A histidine stood out on one strand of this site, on a sheet otherwise crowded with glutamates and aspartates. The target was a PepSY-like domain-containing protein from a Flavobacteriales bacterium, possibly just one domain of it.

Target sequence: MKTPLMILSVLALSVSACGQKVSEADVPQPVKAAFMKQFPKADHAHWGMESKTEYEVEFKQGSESMSATYGNTGEWMETEKDLKLAALPAPVRATIAQNYADQKLGDISHVDSPKGELYEVDMEKGEQSMEVVFSTDGKVMKEKMEEKGNDEDNDND

Starting binder: SHPRRERRRQLMREIRRLFRKRIRQARRAGDRERERALRAAQEEFETGPSPWLDEVERMHAALAAQ

A model of the two together, with the target as the first chain:
């Protein structure tokens, strides 16, 4: 059987090796049990390892794209859900409009964990990217500037 | 630290940049069919379901190879 060219093999030297993908059969049973209990209506589960001690599952629940992270024994560590801008809390949207009006917005996520809820918003201005983390009341908790790759291409239109 | 999530976020940003770049290149070349196809793919990417990380990796590789 021919392997499709889009499925890169050793010949392609792909960088598809971020965080190890894991077959469901190799996921510890306590982790799968915790996931199924927490998200009984999830489907399209795709597993990987975040670290030697943490598993991540990407999944769908209705129209929502989500991920969850568990320790080896099934301890829930966090859940992430993709959001549209309109789904952000009003105080967060107000802070963005007031203090980040010059930014182009990228991906938006709701993050829930035992420590509480946060909202992560990717932002871009020119060649600079950053992630800004908000509390539900719109307070900026963190700004993380992404290291600019050596891509100084100035492709203005 | 969340290496898969950080990798996914980085690749999504690069895919968006590459779509803009490829669309601009096609427009400057007068390749209307290619421009139309790229804009349609970009729209599907932005409005469709969030892709899995391995799909993001494949998309990025395909756009980068152009």
């Amino acid at each position: 059987m021919k392997t499709p060219l889009m499925i890169l093999s050793v010949l392609a030297l792909s960088v598809s090796a971020c965080g190890q993908k894991v077959s469901e059969a190799d996921v510890p049973q306590p982790v799968k049990a915790a996931f199924m209990k927490q998200f009984p209506k999830a489907d399209h589960a795709h597993w990987g390892m975040e670290s030697k001690t943490e598993y991540e599952v990407e999944f769908k629940q209705g129209s929502e794209s989500m991920s969850a992270t568990y320790g080896n024994t099934g301890e829930w560590m966090e859940t992430e859900k993709d959001l549209k801008l309109a789904a952000l809390p009003a105080p967060v949207r107000a802070t963005i409009a007031q203090n980040y009006a010059d930014q182009k917005l990228g991906d938006i996520s709701h993050v829930d964990s035992p420590k509480g809820e946060l909202y992560e918003v990717d932002m871009e201005k020119g060649e600079q990217s950053m992630e800004v983390v908000f509390s539900t009341d719109g307070k900026v908790m963190k700004e993380k500037m992404e290291e600019k790759g050596n891509d100084e291409d100035n492709d203005n239109d | 630290s969340h290496p898969r999530r950080e990798r996914r976020r980085q690749l999504m940003r690069e895919i968006r940049r590459l779509f803009r770049k490829r669309i601009r290149q096609a427009r400057r070349a007068g390749d209307r069919e290619r421009e139309r196809a790229l804009r349609a793919a970009q729209e599907e990417f932005e409005t469709g379901p969030s892709p899995w990380l391995d799909e993001v990796e494949r998309m990025h590789a395909a756009l980068a190879a152009q």

The binder laid its arginine-rich first helix across the acidic strands, while its loop residue W52 rested against that histidine, the target's H46. All structures and changes in binding described here were predicted, not measured. Each mutant was made from, and compared with, the best design so far, called the template.

## Mutant 1: R13->H

Binder R13, in the first helix, formed salt bridges with target D122 and E146 and lay against E146. Applied to the template, R13->H was predicted to disfavor binding, and it was dropped. The mutant could not be placed reliably on the target. Histidine is shorter and mostly uncharged, so it probably could not serve these carboxylates.

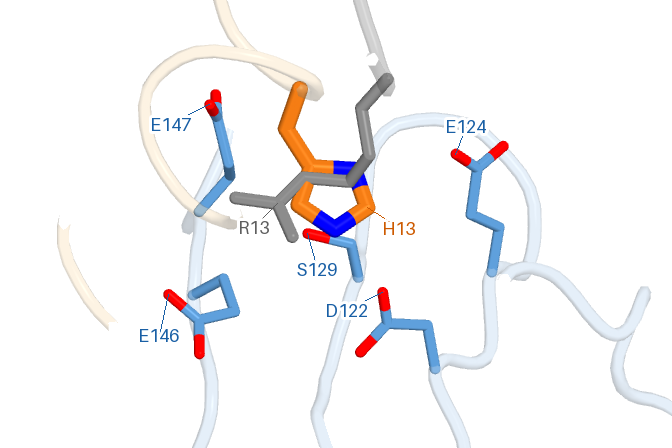
R13->H near target D122, E124, S129, E146 and E147, with the old side chain gray, the new one orange and target residues blue. Each close-up shows one of several predicted models, with close polar atoms joined by dashes; a bond that most other predictions lack is treated as absent in the text.

## Mutant 2: R16->M + A61->M

Binder R16 paired with target D107, whereas A61, in the third helix, had no lasting contact. The binder was changed by R16->M + A61->M, and what followed for predicted binding was impairment. No dependable pose emerged, and neither substitution was kept. Removing the charge facing D107 was a plausible cause, though the two were not tested separately.

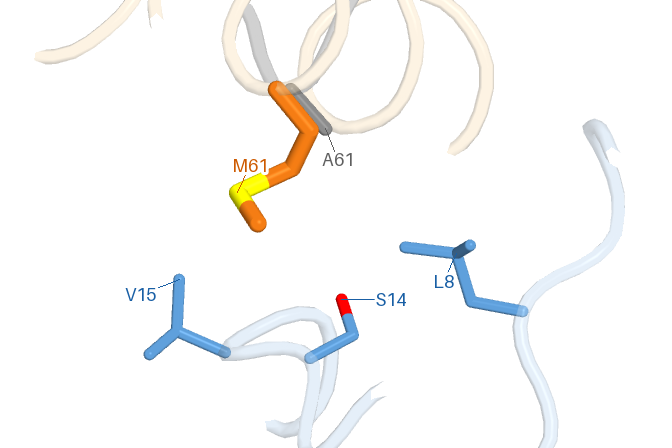
A61->M, laid onto the template's pose, with target L8, S14 and V15.

## Mutant 3: D54->F

Binder D54, in the third helix, made a salt bridge with target K21. In the presence of D54->F, modelled binding appeared diminished, so aspartate stayed. The complex had no trustworthy arrangement. A bulky, hydrophobic ring may have been a poor fit for this polar spot.

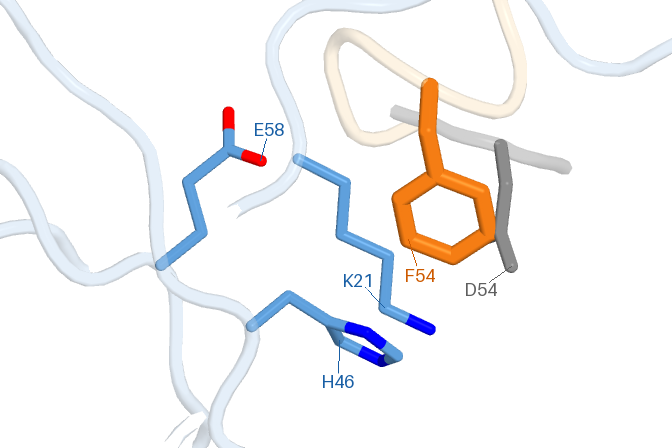
D54->F with target K21, H46 and E58.

## Mutant 4: E6->D

Here E6->D was examined, shortening a first-helix side chain that paired with target K144. Predicted binding was essentially unaffected by it, and the template stood. The aspartate kept no steady contact, which suggested that the bridge to K144 had contributed little.

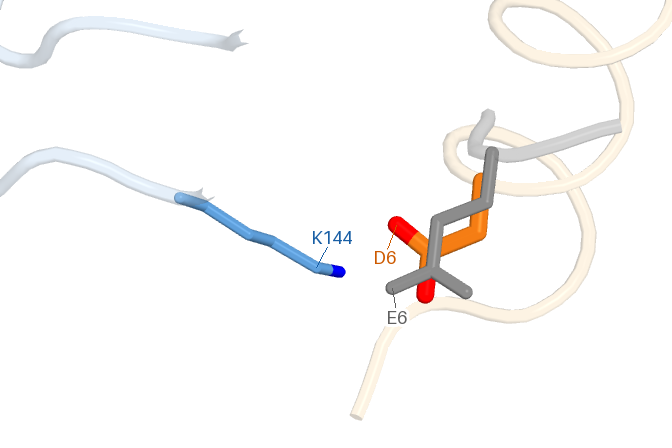
E6->D with target K144.

## Mutant 5: R13->T

R13->T replaced the binder arginine that spanned target D122 and E146. The variant's predicted grip on the target loosened, and it was set aside. Its position on the target was uncertain. Threonine, like histidine, lacks arginine's reach and dependable charge, and either shortfall could have mattered.

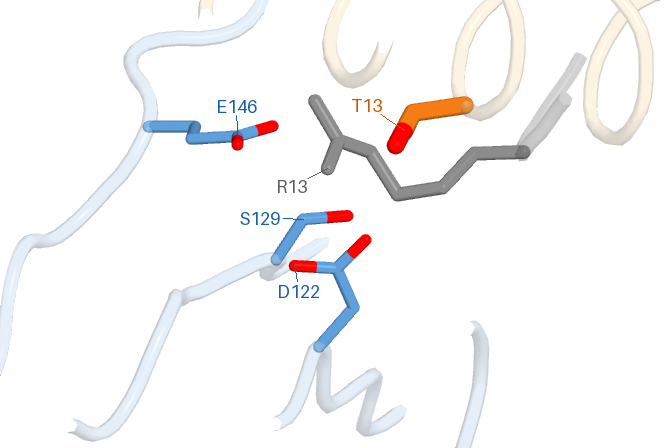
R13->T with target D122, S129 and E146.

## Mutant 6: M12->R

Binder M12, in the first helix, only grazed target D107. Applied to the template, M12->R was predicted to favor binding, and it was carried forward. The arginine lay against D107 and formed a salt bridge with it. As the pose shifted, binder R8 paired with target E56 and binder R16 settled against target G106, while binder S50 lost a backbone hydrogen bond to target K60. The gain likely came from giving D107 a complementary charge on a similarly long side chain.

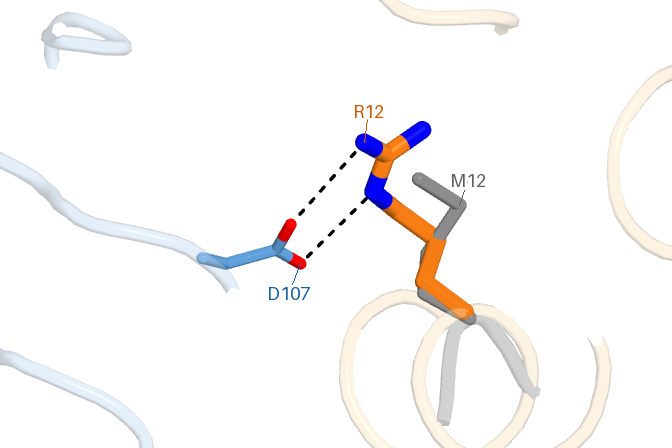
M12->R with target D107.

## Mutant 7: R4->K + R12->Q

Binder R4 bridged to target E56 and E58, hydrogen-bonded to the G19 backbone and nestled against G48 and E50; binder R12 held target D107. The binder was changed by R4->K + R12->Q, and severe impairment of predicted binding followed. No reliable pose was found, and both arginines stayed. Lysine offers fewer hydrogen-bonding options and glutamine has no charge, but their shares of the loss could not be separated.

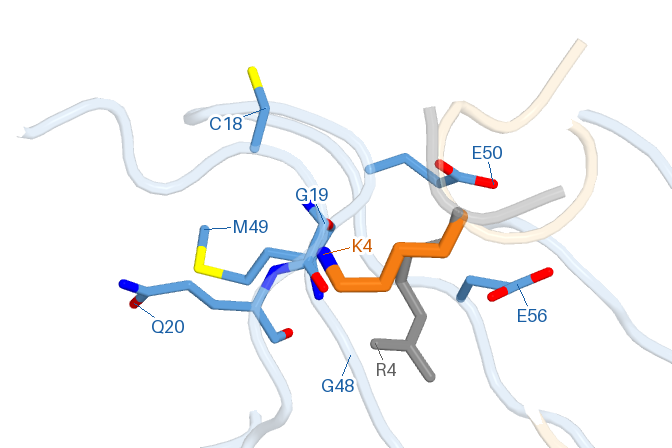
R4->K, laid onto the template's pose, with target C18, G19, Q20, G48, M49, E50 and E56.

## Mutant 8: R13->H

R13->H was tried again, now beside R12, with binder R13 still bridging target D122 and E146. In its presence, computed binding appeared greatly diminished, and it was discarded. The binder again lacked a credible placement. The neighboring arginine, directed at target D107, apparently could not stand in for R13.

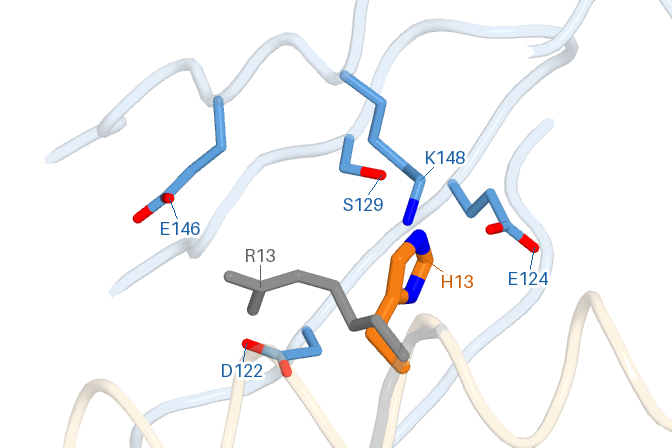
R13->H, laid onto the template's pose, with target D122, E124, S129, E146 and K148.

## Mutant 9: W52->Y

Here W52->Y was examined. The binder's tryptophan rested on target H44, H46 and K60, hydrogen-bonding to H46 and the H44 backbone. Predicted binding was enhanced by the substitution, which joined the template. Tyrosine kept the bond to the H44 backbone, gave up the one to H46, and lay against H46, E58 and K60. The pose shifted, and binder K21 came to rest on target D153. A smaller aromatic ring that still donates a hydrogen bond may have seated better.

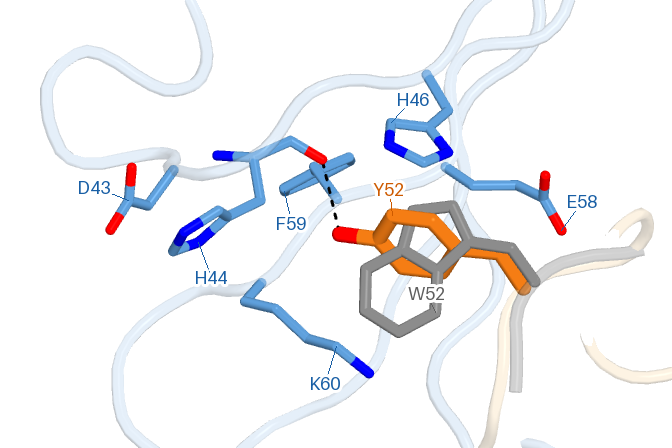
W52->Y with target D43, H44, H46, E58, F59 and K60.

## Mutant 10: H2->I

H2->I altered the binder's N-terminal loop, where histidine leaned on target E50 and E78. The variant's modelled grip tightened, and it became the template. Isoleucine itself made no steady contact. Elsewhere, binder P49 gained a backbone hydrogen bond to target S65 and binder P51 met target K60, while binder P3 eased off target E50 and binder E6 came near the like-charged target E146. Any benefit seemed indirect, and the contacts did not clearly explain it.

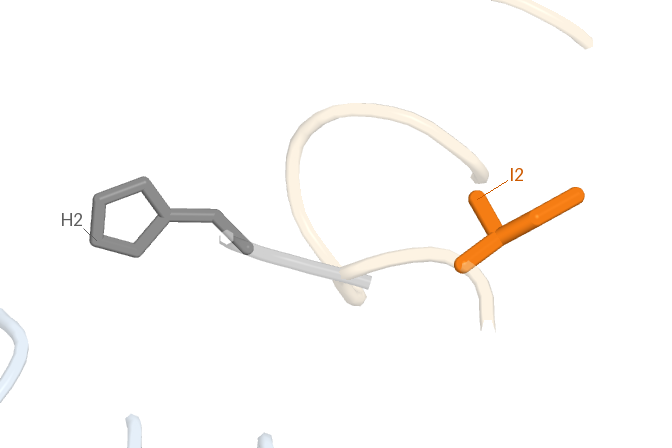
H2->I, with the old binder laid onto the new pose and no target residue close enough to be drawn.

## Mutant 11: S1->Q

Binder S1 just brushed target E50. Applied to the template, S1->Q was predicted to disfavor binding and was not retained. Glutamine found no lasting partner. Binder R13 gained packing on target D122, and binder E6 moved away from target E146. Neither change looked harmful, so the loss went unexplained.

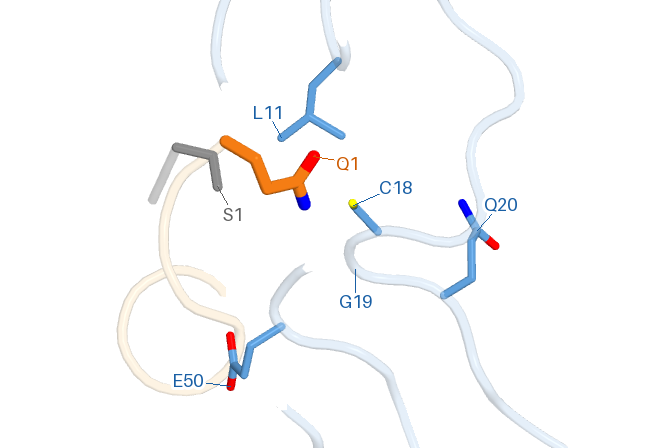
S1->Q with target L11, C18, G19, Q20 and E50.

## Mutant 12: P3->A + E33->Y

Binder P3 had only slight contact with target E50, and E33, in the second helix, had none that persisted. The binder was changed by P3->A + E33->Y, bringing a large impairment in predicted binding, and the template was kept. Alanine touched target C18 and made a backbone hydrogen bond to E50, while tyrosine found no steady partner. The pose shifted, breaking the contacts of binder P49 and P51 with target S65 and K60. Losing proline's rigidity may have contributed, but neither substitution was isolated.

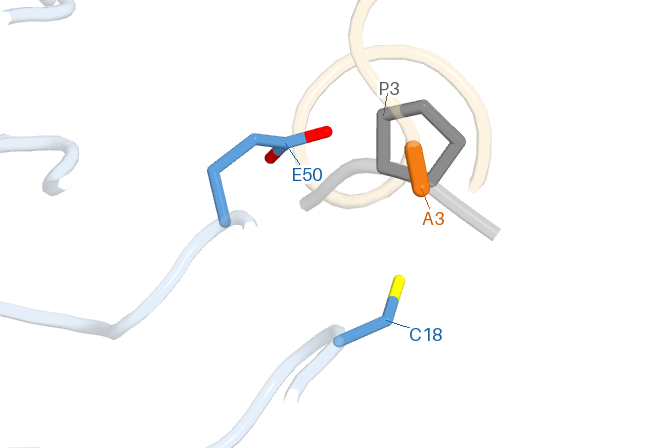
P3->A with target C18 and E50.

## Mutant 13: E6->K + R28->K

Binder E6 paired with target K144 but also sat near target E146; R28, late in the first helix, no longer had a steady contact. In the presence of E6->K + R28->K, predicted binding appeared enhanced, and both were carried forward. K6 formed salt bridges with target E120 and E131, while K28 skimmed target N156 and D157. Binder I2 now touched target C18 and made backbone hydrogen bonds with A17 and G19, as binder R4 left target G48 and E50. Reversing a charge amid acidic residues was an appealing explanation, but the credit belonged to the pair.

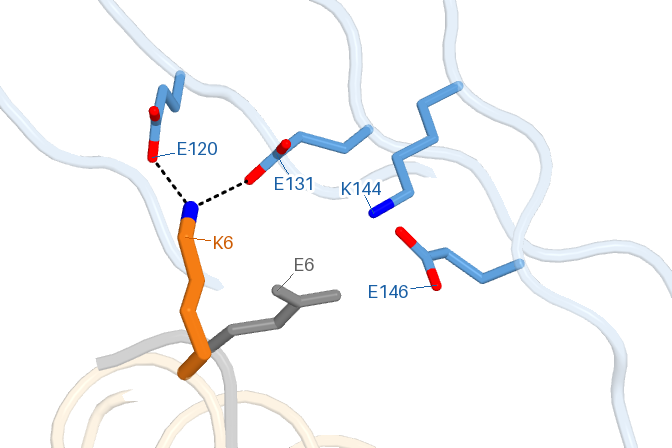
E6->K with target E120, E131, K144 and E146.

## Mutant 14: R17->Y

Here R17->Y was examined, at a first-helix arginine that bridged to target E124, hydrogen-bonded to S129 and lay against K148. Computed binding was diminished by it, so arginine remained. Tyrosine kept only the K148 packing. Binder I2 also lost its backbone bonds to the target, although binder R4 regained contact with target G48 and E50. The missing charge and hydrogen bond probably mattered.

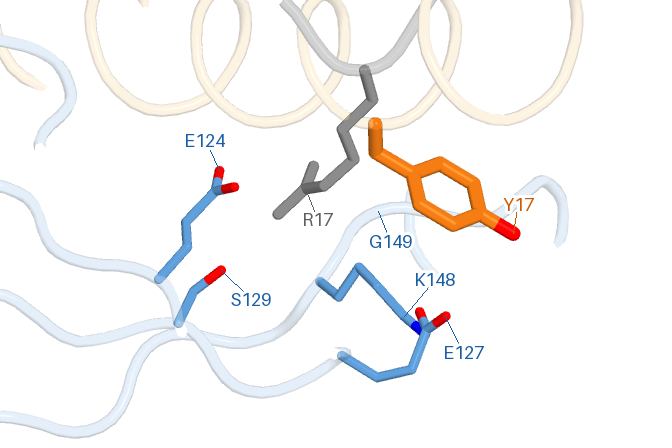
R17->Y with target E124, E127, S129, K148 and G149.

## Mutant 15: R24->K

R24->K changed a first-helix residue that rested on target D157 and paired with it. The variant's predicted grip neither tightened nor loosened appreciably, and the template stayed. Lysine bridged to target D155 instead, suggesting that this acidic tail could accept either cation.

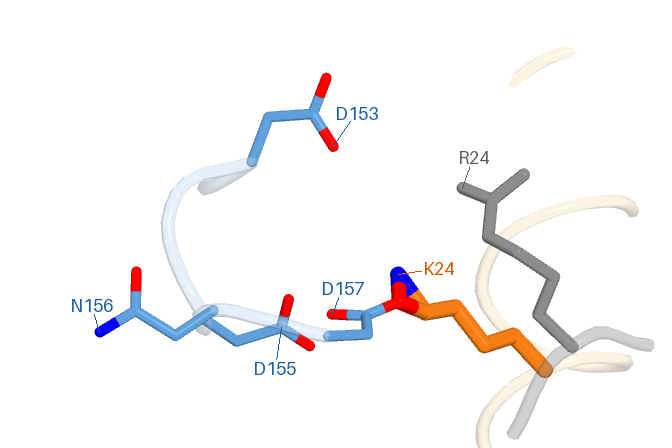
R24->K with target D153, D155, N156 and D157.

## Mutant 16: D54->E

Binder D54 lay against target K21 and formed a salt bridge with it. Applied to the template, D54->E was roughly binding-neutral in the prediction and was not adopted. Glutamate lost K21 and approached the like-charged target E58, while binder Y52 lost contact with target F59. The bridge therefore seemed dispensable, and the earlier trouble with phenylalanine more likely reflected bulk or hydrophobicity.

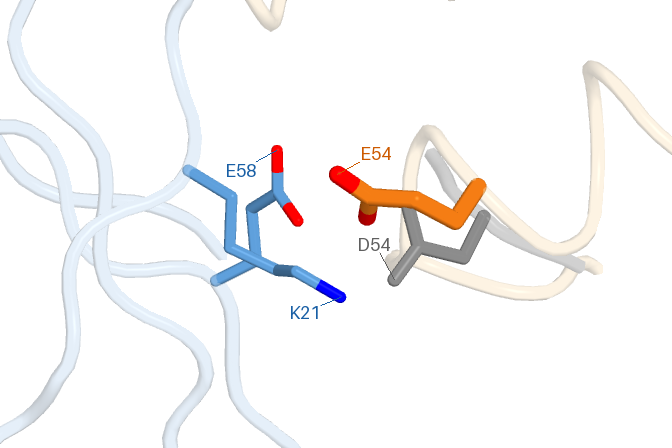
D54->E with target K21 and E58.

## The final design and the target's preferences

The best design carried H2->I + E6->K + M12->R + R28->K + W52->Y. Its predicted binding was far better than the starting binder's, and its interface was modelled with confidence.

Final binder: SIPRRKRRRQLRREIRRLFRKRIRQARKAGDRERERALRAAQEEFETGPSPYLDEVERMHAALAAQ

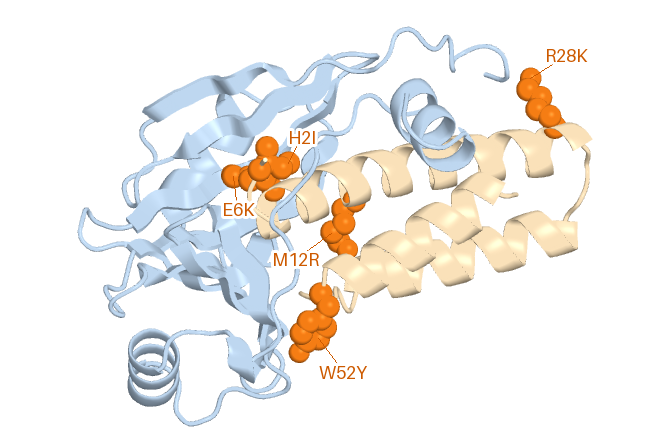
The final complex, with the target pale blue, the binder pale orange and side chains that differ from the start as orange spheres.

Above all, the predictions favored long, positive side chains along the binder's first helix. The clearest cases were R12 facing target D107, R13 facing D122 and E146, and R17 facing E124 and S129. Binder R4, K6 and R16 fitted the pattern but were supported only by paired substitutions, and R5, R8 and R9 made salt bridges that went untested. Position 24 accepted arginine or lysine.

Away from the acidic strands, the predictions favored tyrosine over tryptophan at binder position 52, against target H46, E58 and K60. They also preferred isoleucine to histidine at position 2, which ended up alongside target S16 to G19. Position 54 tolerated either acid. The changes to avoid were short or neutral replacements for the central arginines, phenylalanine at 54, glutamine at 1, and the combination P3->A + E33->Y.